Mutating an antibody Fv against flagellar protein FliT

The target is flagellar protein FliT from Thioalkalivibrio sp., whose residues carry no prefix: MVGATASASLEQALALLDEALVQAEAGRWERVAELDARCRDASQAVVQGVGDDDPGPLADGLKRLRDRHHRLLELAEAQRERLAEARRTSARGRRGTRAYEDNA

The starting Fv has heavy (H:) and light (L:) chains, each numbered sequentially: VH: EVQLLESGGGLVQPGGSLRLSCAASGFTIREDFMSWVRQAPGKGLEWVSTILGRIDVVYDAESVKGRFTISRDNSKNTLYLQMNSLRAEDTAVYYCAKDLIFPSDKNKYKDEAPWGQGTLVTVSS VL: QSALTQPRSVSGSPGQSVTISCTGTRSDVGSLSYVSWYQQHPGKAPKVIIYDVSNRPSGVPDRFSGSKSGNTASLTISGLQAEDEADYYCSALVFIWFLFGGGTKVTVL

Modelled complex:
């Protein structure tokens, strides 16, 4: 049943995304990377379950999935900026060995 | 000055493999979002894969998922695309590009073309 | 076929305006995010001319403008000049996919 399968996939995708967002806020980005692949697969299954037809009762759920995926991407961009700033601060007050060790 | 230089393209038979490289200079690849985009001869642009920042979160296009793997070597400041199980429809010029998904602040500072010149992959018997 | 639909070509005389549309095919999940527009001259790599719907990078003339309504984004080139003859691509995040449009050839008559 398309609707029932899509609804179950929607619940799974939202749960994975909520967990991924929790892990991103906690700074555990290796865990986020693992969860993100599962989140995207589950979200794709929701869309495939709806097909080309009107999503009807799933429309709000699909918008929530989209918004959470976009929020996760924004957190990843914010993390990138935070690491770049930390590197600039450390370079002003640190020996030079961190950059070498990071590359080794 | 930001520069990207792709290499590793060539002629390969269907089912074969090829590894593309993108050497970056003028910025540290580890901290930026890097993408591969391809363009079949006479066709439009197609996004292939993106690796997001230092944390190696990866997005792949459905057409290449499971066959292509984006990666990077931070010690060489180089982005890679490992292409396996190649098909005729993978024939294209492959570009690497900086900051494709989140262009706002970065495009404001980099109004040059932060794409490489491309490397041609031909998949043919 | 691309999930972002653009007209194959548009044309205008020097000084006129042309508008290129970019439409997602699934309006219920396809609200366009992070819309960018790229200009590509023959034999060259693409160059970003609009990002995040309506922003111009430094060095891009103000005759290029962008807008969005729902699942359709638009690029307008006002005061068309000969050097504007090129292929133009939109890109956007559509639901969970980053996609390019099929491209539009702009011809200056």
């Amino acid at each position: 049943m398309v609707g029932a399968t899509a609804s179950a996939s929607l619940e799974q995708a939202l749960a994975l995304l909520d967990e991924a967002l929790v892990q991103a806020e906690a700074g555990r980005w290796e865990r986020v990377a693992e969860l993100d692949a599962r989140c995207r697969d589950a979200s794709q299954a929701v869309v495939q379950g709806v097909g080309d037809d009107d999503p009807g009762p799933l429309a709000d759920g699909l918008k929530r999935l989209r918004d959470r995926h976009h929020r996760l991407l924004e957190l990843a961009e914010a993390q990138r900026e935070r690491l770049a700033e930390a590197r600039r601060t450390s370079a002003r007050g640190r020996r030079g060995t961190r950059a070498y060790e990071d590359n080794a | 000055e930001v520069q990207l230089l792709e290499s590793g393209g060539g002629l390969v038979q269907p089912g074969g493999s090829l590894r593309l490289s993108c050497a970056a200079s003028g910025f540290t690849i580890r901290e930026d979002f890097m993408s591969w985009v391809r363009q079949a001869p006479g066709k439009g642009l197609e996004w292939v894969s993106t690796i997001l920042g230092r944390i190696d979160v990866v997005y792949d296009a459905e057409s290449v998922k499971g066959r292509f793997t984006i990666s990077r070597d931070n010690s060489k400041n180089t982005l890679y695309l490992q292409m396996n199980s190649l098909r005729a429809e993978d024939t294209a010029v492959y570009y690497c590009a900086k900051d494709l998904i989140f262009p706002s602040d970065k495009n404001k500072y980099k109004d040059e073309a932060p794409w490489g010149q491309g490397t041609l992959v031909t998949v043919s018997s | 076929q691309s999930a972002l639909t653009q007209p194959r070509s548009v044309s205008g005389s020097p000084g006129q305006s042309v508008t290129i549309s970019c439409t997602g095919t699934r309006s219920d999940v396809g609200s366009l995010s992070y819309v960018s527009w790229y200009q590509q001259h023959p034999g060259k790599a693409p160059k970003v001319i609009i990002y995040d719907v309506s922003n111009r990078p430094s060095g891009v003339p103000d005759r290029f403008s962008g807008s969005k309504s729902g699942n359709t984004a638009s690029l307008t080139i006002s005061g068309l000049q000969a050097e504007d003859e090129a292929d133009y691509y939109c890109s956007a995040l559509v639901f969970i996919w980053f996609l390019f449009g099929g491209g539009t050839k702009v011809t200056v008559l």

Every structure and binding effect described here comes from computation, and none has been measured.

1. We begin with H:p.Arg30Ser + H:p.Lys106Arg + L:p.Ser33Thr, which is predicted to be harmful. In the template, our best design so far, H:Arg30 pairs with Asp102, H:Lys106 pairs with Glu81, and L:Ser33 hydrogen-bonds to His70. Serine cannot keep the first salt bridge, while the other mutations are conservative. The variant cannot be placed reliably on FliT, so we cannot single out a cause.

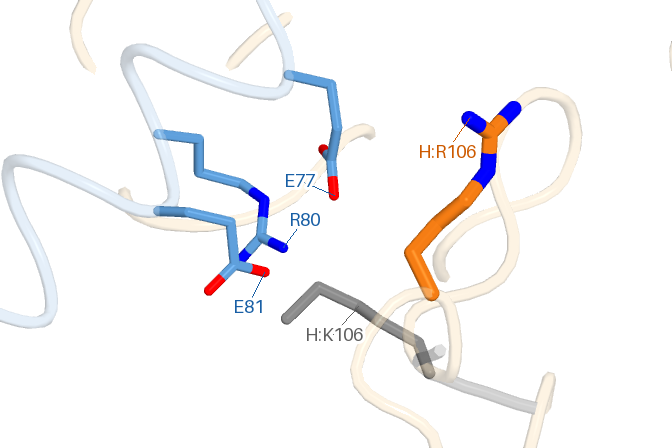
H:p.Lys106Arg is overlaid on the template's pose near Glu77, Arg80 and Glu81, with the old side chain gray, the new one orange and target residues blue. In every panel, a dashed line is a polar contact in that particular model; the description keeps to bonds found in a majority of the models.

2. Next comes H:p.Asp32Asn + H:p.Val57Phe, and the calculation disfavors it. H:Asp32, in CDR-H1, forms a salt bridge with Arg80, and H:Val57, in CDR-H2, rests against Ala33 and Asp36. Asparagine removes the charge, and phenylalanine may be too bulky. With the new binding geometry uncertain, both explanations remain inferences.

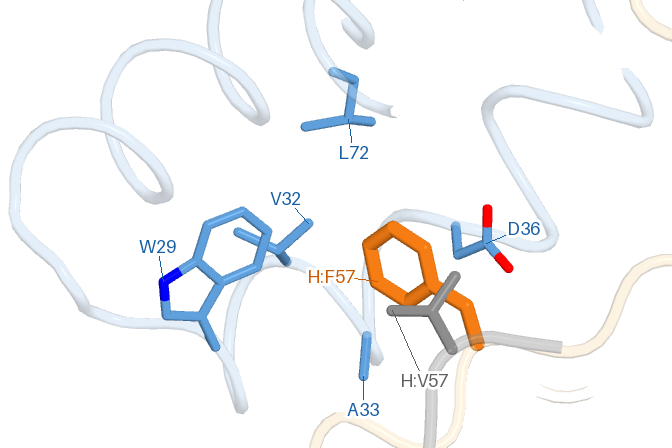
H:p.Val57Phe is shown with Trp29, Val32, Ala33 and Asp36.

3. For L:p.Tyr34Asp + L:p.Phe95Leu, predicted affinity is lower. L:Tyr34 hydrogen-bonds to Glu74, so aspartate could bring like charges together. L:Phe95, in CDR-L3, lies among Ser43, Val47, Leu62, Leu65 and Arg66, with its backbone hydrogen-bonded to His70. Leucine offers that largely hydrophobic pocket less surface. No dependable complex emerges to tell these effects apart.

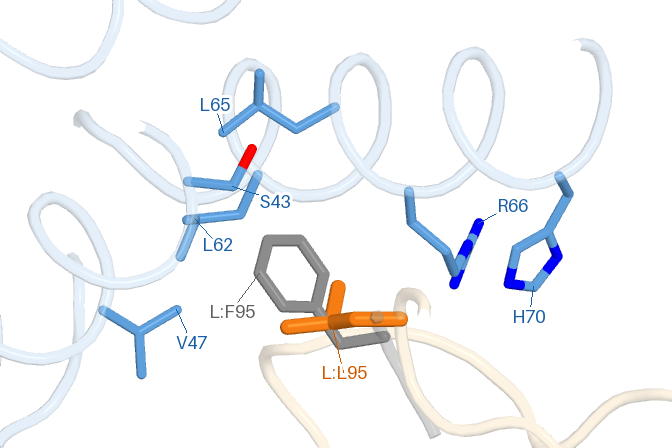
L:p.Phe95Leu is overlaid on the template's pose among Val47, Leu62, Leu65 and Arg66.

4. The predicted effect of H:p.Val57Pro + H:p.Tyr59Trp + L:p.Phe95Gly is negative. Proline constrains the CDR-H2 backbone, tryptophan enlarges a ring lying against Arg40 and Leu73, and glycine leaves nothing to fill the L:Phe95 pocket. Any of these could matter, and the variant's position is too uncertain to read new contacts.

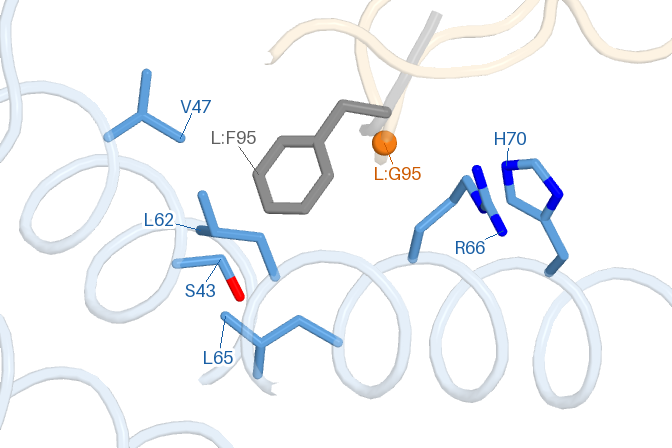
L:p.Phe95Gly is overlaid on the template's pose near Val47, Leu62 and Leu65.

5. H:p.Asp32Asn + H:p.Tyr59Ser is predicted to weaken binding. We again remove the charge facing Arg80, this time along with the ring covering Arg40 and Leu73, and no trustworthy arrangement results. The asparagine is shared with step 2, which makes it a suspect, but neither step tests it alone.

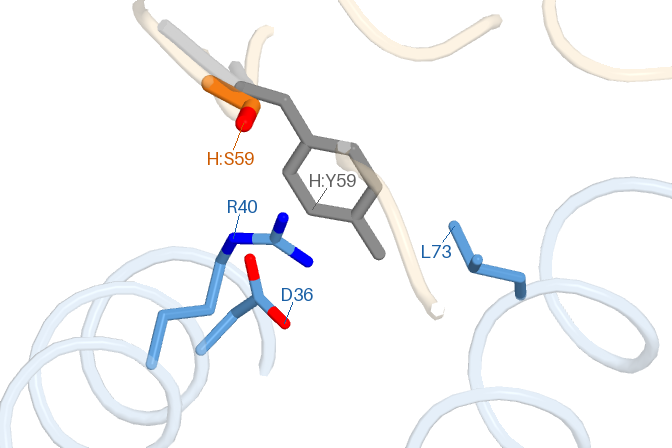
H:p.Tyr59Ser is overlaid on the template's pose beside Asp36, Arg40 and Leu73.

6. Now we take L:p.Phe95Leu by itself, and it is predicted to be harmful. This mutation alone is enough to make the modelled complex unreliable. Leucine is still hydrophobic, so the pocket around Val47, Leu62 and Leu65 probably needs the size or flat shape of an aromatic ring. Step 3 can therefore be explained without blaming its aspartate.

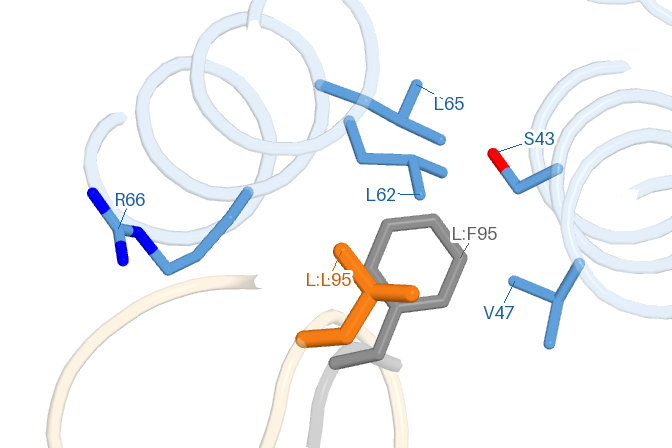
L:p.Phe95Leu is shown with Ser43, Val47, Leu62, Leu65 and Arg66.

7. With H:p.Ile55Ser + H:p.Tyr59Arg + L:p.Phe95Asp, predicted affinity falls. H:Ile55 makes a nonpolar contact with Trp29 that serine would struggle to keep. Arginine puts a positive charge near Arg40, and aspartate puts a negative one in the hydrophobic pocket. All look costly, but the binder's placement is unresolved. We still hold the starting design as our template.

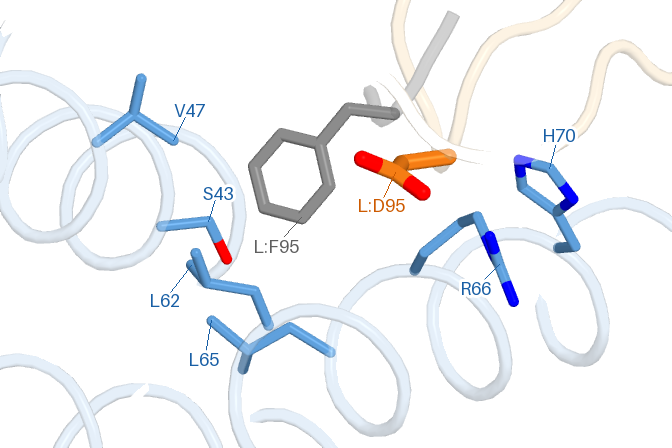
L:p.Phe95Asp is overlaid on the template's pose among Val47, Leu62, Leu65 and Arg66.

8. The calculation favors L:p.Arg26Trp. In CDR-L1, the arginine only hydrogen-bonds to the backbone of Gly51. Tryptophan retains that bond, adds one to the Asp52 backbone, and spreads against Val47, Val50, Leu62 and the loop from Asp52 through Pro55. Nearby, L:Val29 gains Ala59 and Lys63, although L:Ser33 loses its bond to His70. Notice that this acidic loop seems better served by a broad ring than by a positive charge. This variant becomes the template.

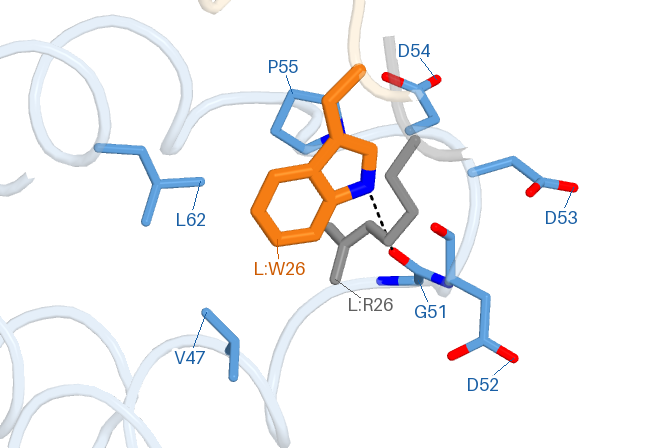
L:p.Arg26Trp is shown with Val47, Leu62 and the loop from Gly51 to Pro55.

9. H:p.Arg54Ile + H:p.Asp56Thr + H:p.Asp99Arg is predicted to strengthen binding. H:Ile54 contacts Leu83 as the arginine did, and H:Thr56, like the aspartate, only grazes Ala33. In CDR-H3, where H:Asp99 merely brushed Arg80, H:Arg99 forms a salt bridge with Glu77, though it sits near the like charge of Arg80. L:Ser33 regains its bond to His70, while L:Trp26 loses its packing against Asp52. The salt bridge is a plausible cause, but it is not isolated. We carry all three mutations forward.

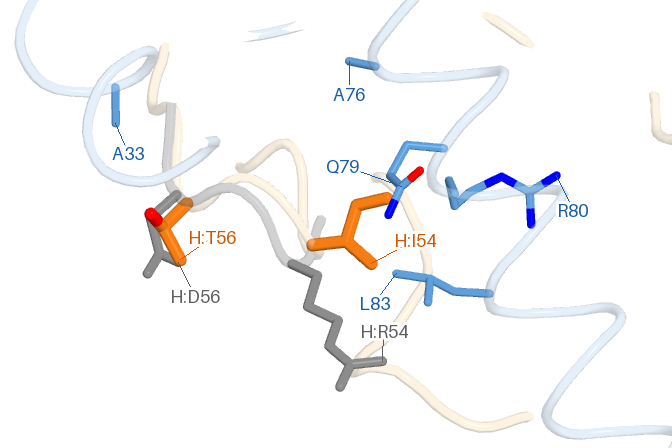
H:p.Arg54Ile + H:p.Asp56Thr is shown with Ala33, Gln79, Arg80 and Leu83.

10. H:p.Val57Ile + L:p.Phe95Tyr is predicted to be harmless, with no real gain. Isoleucine keeps the contact with Ala33. Tyrosine stays against Leu62 and Arg66 but gives up Val47, Leu65 and the backbone bond to His70. Elsewhere, L:Leu93 trades His70 for His69, L:Trp97 gains Ser43, and H:Phe102 loses Glu77. Tolerance of tyrosine fits a pocket that prefers aromatic rings. The template stays.

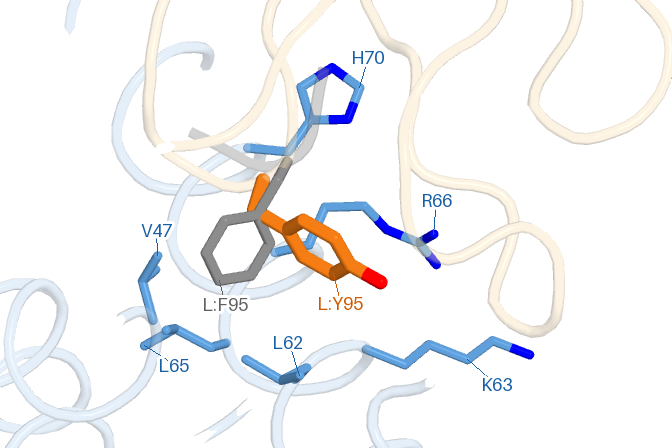
L:p.Phe95Tyr is shown with Val47, Leu62, Leu65, Arg66 and His70.

11. H:p.Lys106Ser leaves predicted affinity about the same. By now H:Lys106 simply leans on Glu81, without its original salt bridge, and serine makes no lasting contact. H:Ile54 gains Trp29 as H:Ile55 loses Ala76. This CDR-H3 lysine appears dispensable here, but serine offers no advantage and is not kept.

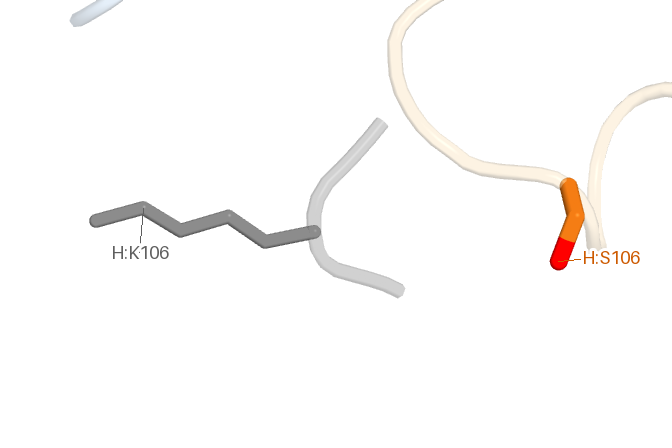
H:p.Lys106Ser is shown with the old binder overlaid on the new pose and no target residue near enough to draw.

12. For H:p.Phe33Leu + L:p.Leu93Val, the predicted effect is neutral. H:Phe33 covers Ala76, Glu77 and Arg80, and L:Leu93 meets His70, whereas neither smaller replacement holds a contact. The hydrogen bonds from L:Ser33 and L:Phe95 to His70 also go, as does the packing of H:Glu31 against Arg87. L:Trp26 adds packing against Gly51 and Asp52. These contacts do not explain why so much loss costs so little. We keep the template.

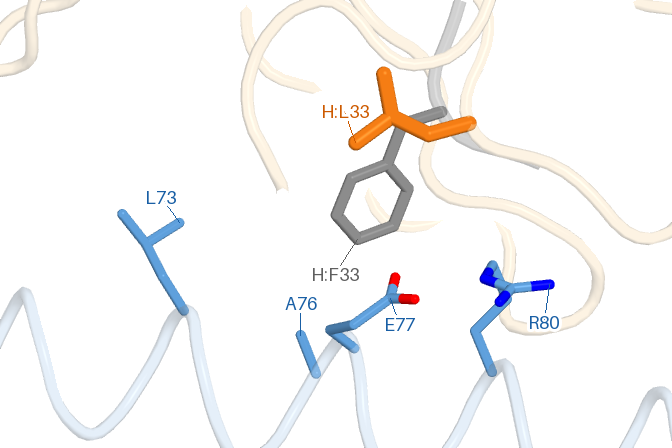
H:p.Phe33Leu is shown with Leu73, Ala76, Glu77 and Arg80.

13. The calculation is indifferent to H:p.Phe33Tyr + H:p.Asp105Asn + H:p.Tyr109His. H:Tyr33 keeps Glu77 and Arg80 and adds a hydrogen bond to Glu77, but it loses Ala76, and L:Ser33 lets go of His70. H:Asp105 only skimmed Arg80, and H:Asn105 has no steady partner, nor does either residue at H:109. Gains and losses may cancel, and nothing is carried forward.

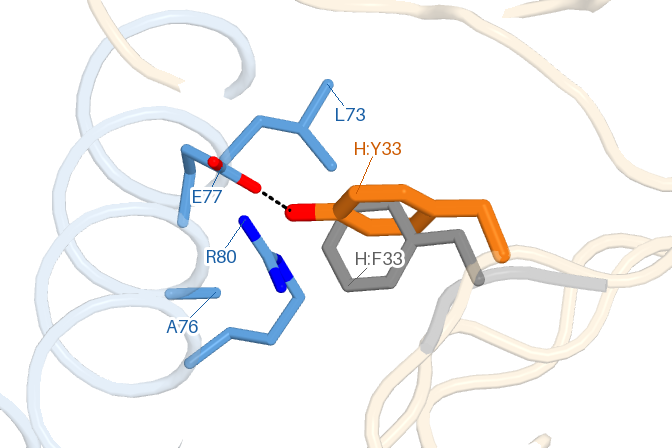
H:p.Phe33Tyr is shown with Leu73, Ala76, Glu77 and Arg80.

14. L:p.Ile96Thr is predicted to be harmless but no better. Both side chains touch His69, and both branch at the beta carbon. That shared shape may be enough at this CDR-L3 position, even with a polar hydroxyl. The template retains isoleucine.

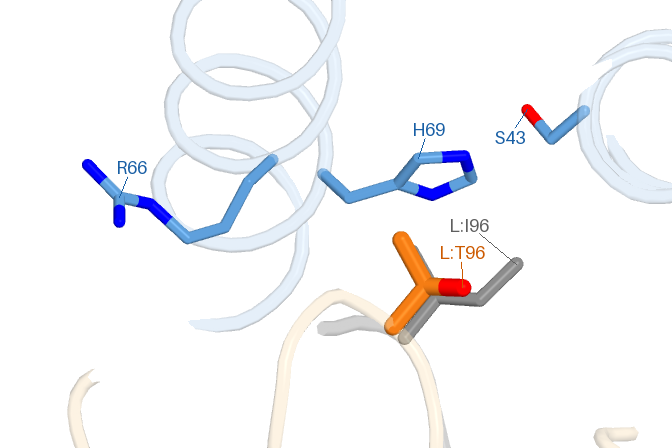
L:p.Ile96Thr is shown with Ser43, Arg66 and His69.

15. With L:p.Ser31Thr, predicted affinity is essentially unchanged. Serine and threonine both make only glancing contact with Arg66, so the extra methyl group seems to find little to do at this edge of CDR-L1. Elsewhere, H:Phe102 slips off Glu77. We keep serine.

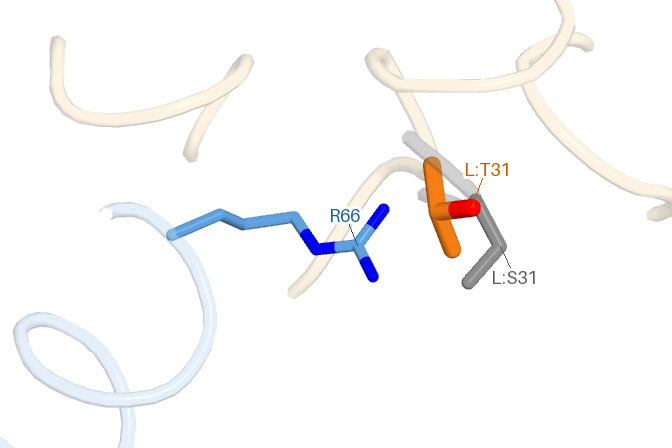
L:p.Ser31Thr is shown beside Arg66.

16. H:p.Ile54Arg + L:p.Ser33Tyr is predicted to be helpful. The restored H:Arg54 lies against Leu83, as isoleucine did. L:Tyr33 replaces serine's hydrogen bond to His70 with packing against that residue. Since the hydrogen bond has come and gone across variants, a ring may offer a steadier contact, although the two mutations are not separated here. Both enter the template.

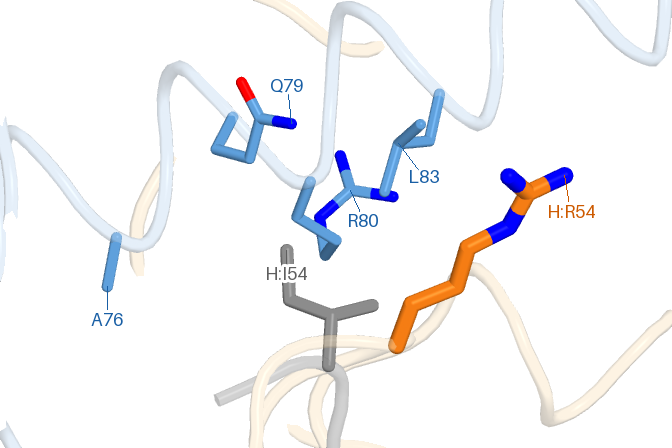
H:p.Ile54Arg is shown with Ala76, Gln79, Arg80 and Leu83.

That gives us the best design overall, with H:p.Asp56Thr + H:p.Asp99Arg + L:p.Arg26Trp + L:p.Ser33Tyr relative to the start. The calculation favors it over the start by a large margin and models its interface with confidence.

Its sequence is: VH: EVQLLESGGGLVQPGGSLRLSCAASGFTIREDFMSWVRQAPGKGLEWVSTILGRITVVYDAESVKGRFTISRDNSKNTLYLQMNSLRAEDTAVYYCAKRLIFPSDKNKYKDEAPWGQGTLVTVSS VL: QSALTQPRSVSGSPGQSVTISCTGTWSDVGSLYYVSWYQQHPGKAPKVIIYDVSNRPSGVPDRFSGSKSGNTASLTISGLQAEDEADYYCSALVFIWFLFGGGTKVTVL

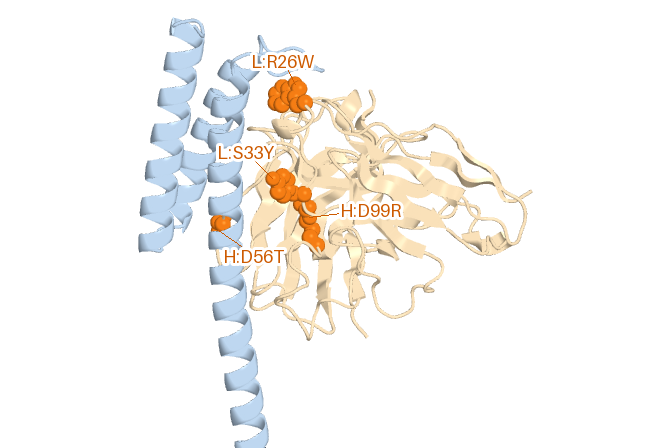
The whole final complex has the target in pale blue, the binder in pale orange and the side chains that differ from the start as orange spheres.

So what does FliT want from a binder? The predictions chiefly favor aromatic surface on the light chain. L:95 calls for a ring in the pocket formed by Val47, Leu62, Leu65 and Arg66, and L:26 for tryptophan against the loop from Val50 to Pro55. These positions have the clearest support from single mutations. Beside them, L:Val29 meets Ala59 and Leu62, L:Asp28 pairs with Lys63, and L:Tyr33 covers His70.

On the heavy chain, the favored design sets H:Ile55 against Trp29, Ala76 and Gln79, with the rings of H:Tyr59 and H:Phe102 against Leu73. Salt bridges join H:Glu31 to Arg87 and H:Lys65 to Asp41. H:Arg99 arrives in a favorable combination, but its bridge to Glu77 does not persist in the final model, so its role is uncertain. There appears to be more freedom at H:33, H:106, L:31, L:93 and L:96.

Above all, the predictions argue against giving up the aromatic ring at L:95. They also suggest caution about neutralizing H:Asp32 or replacing H:Tyr59, although those mutations are disfavored only in combinations.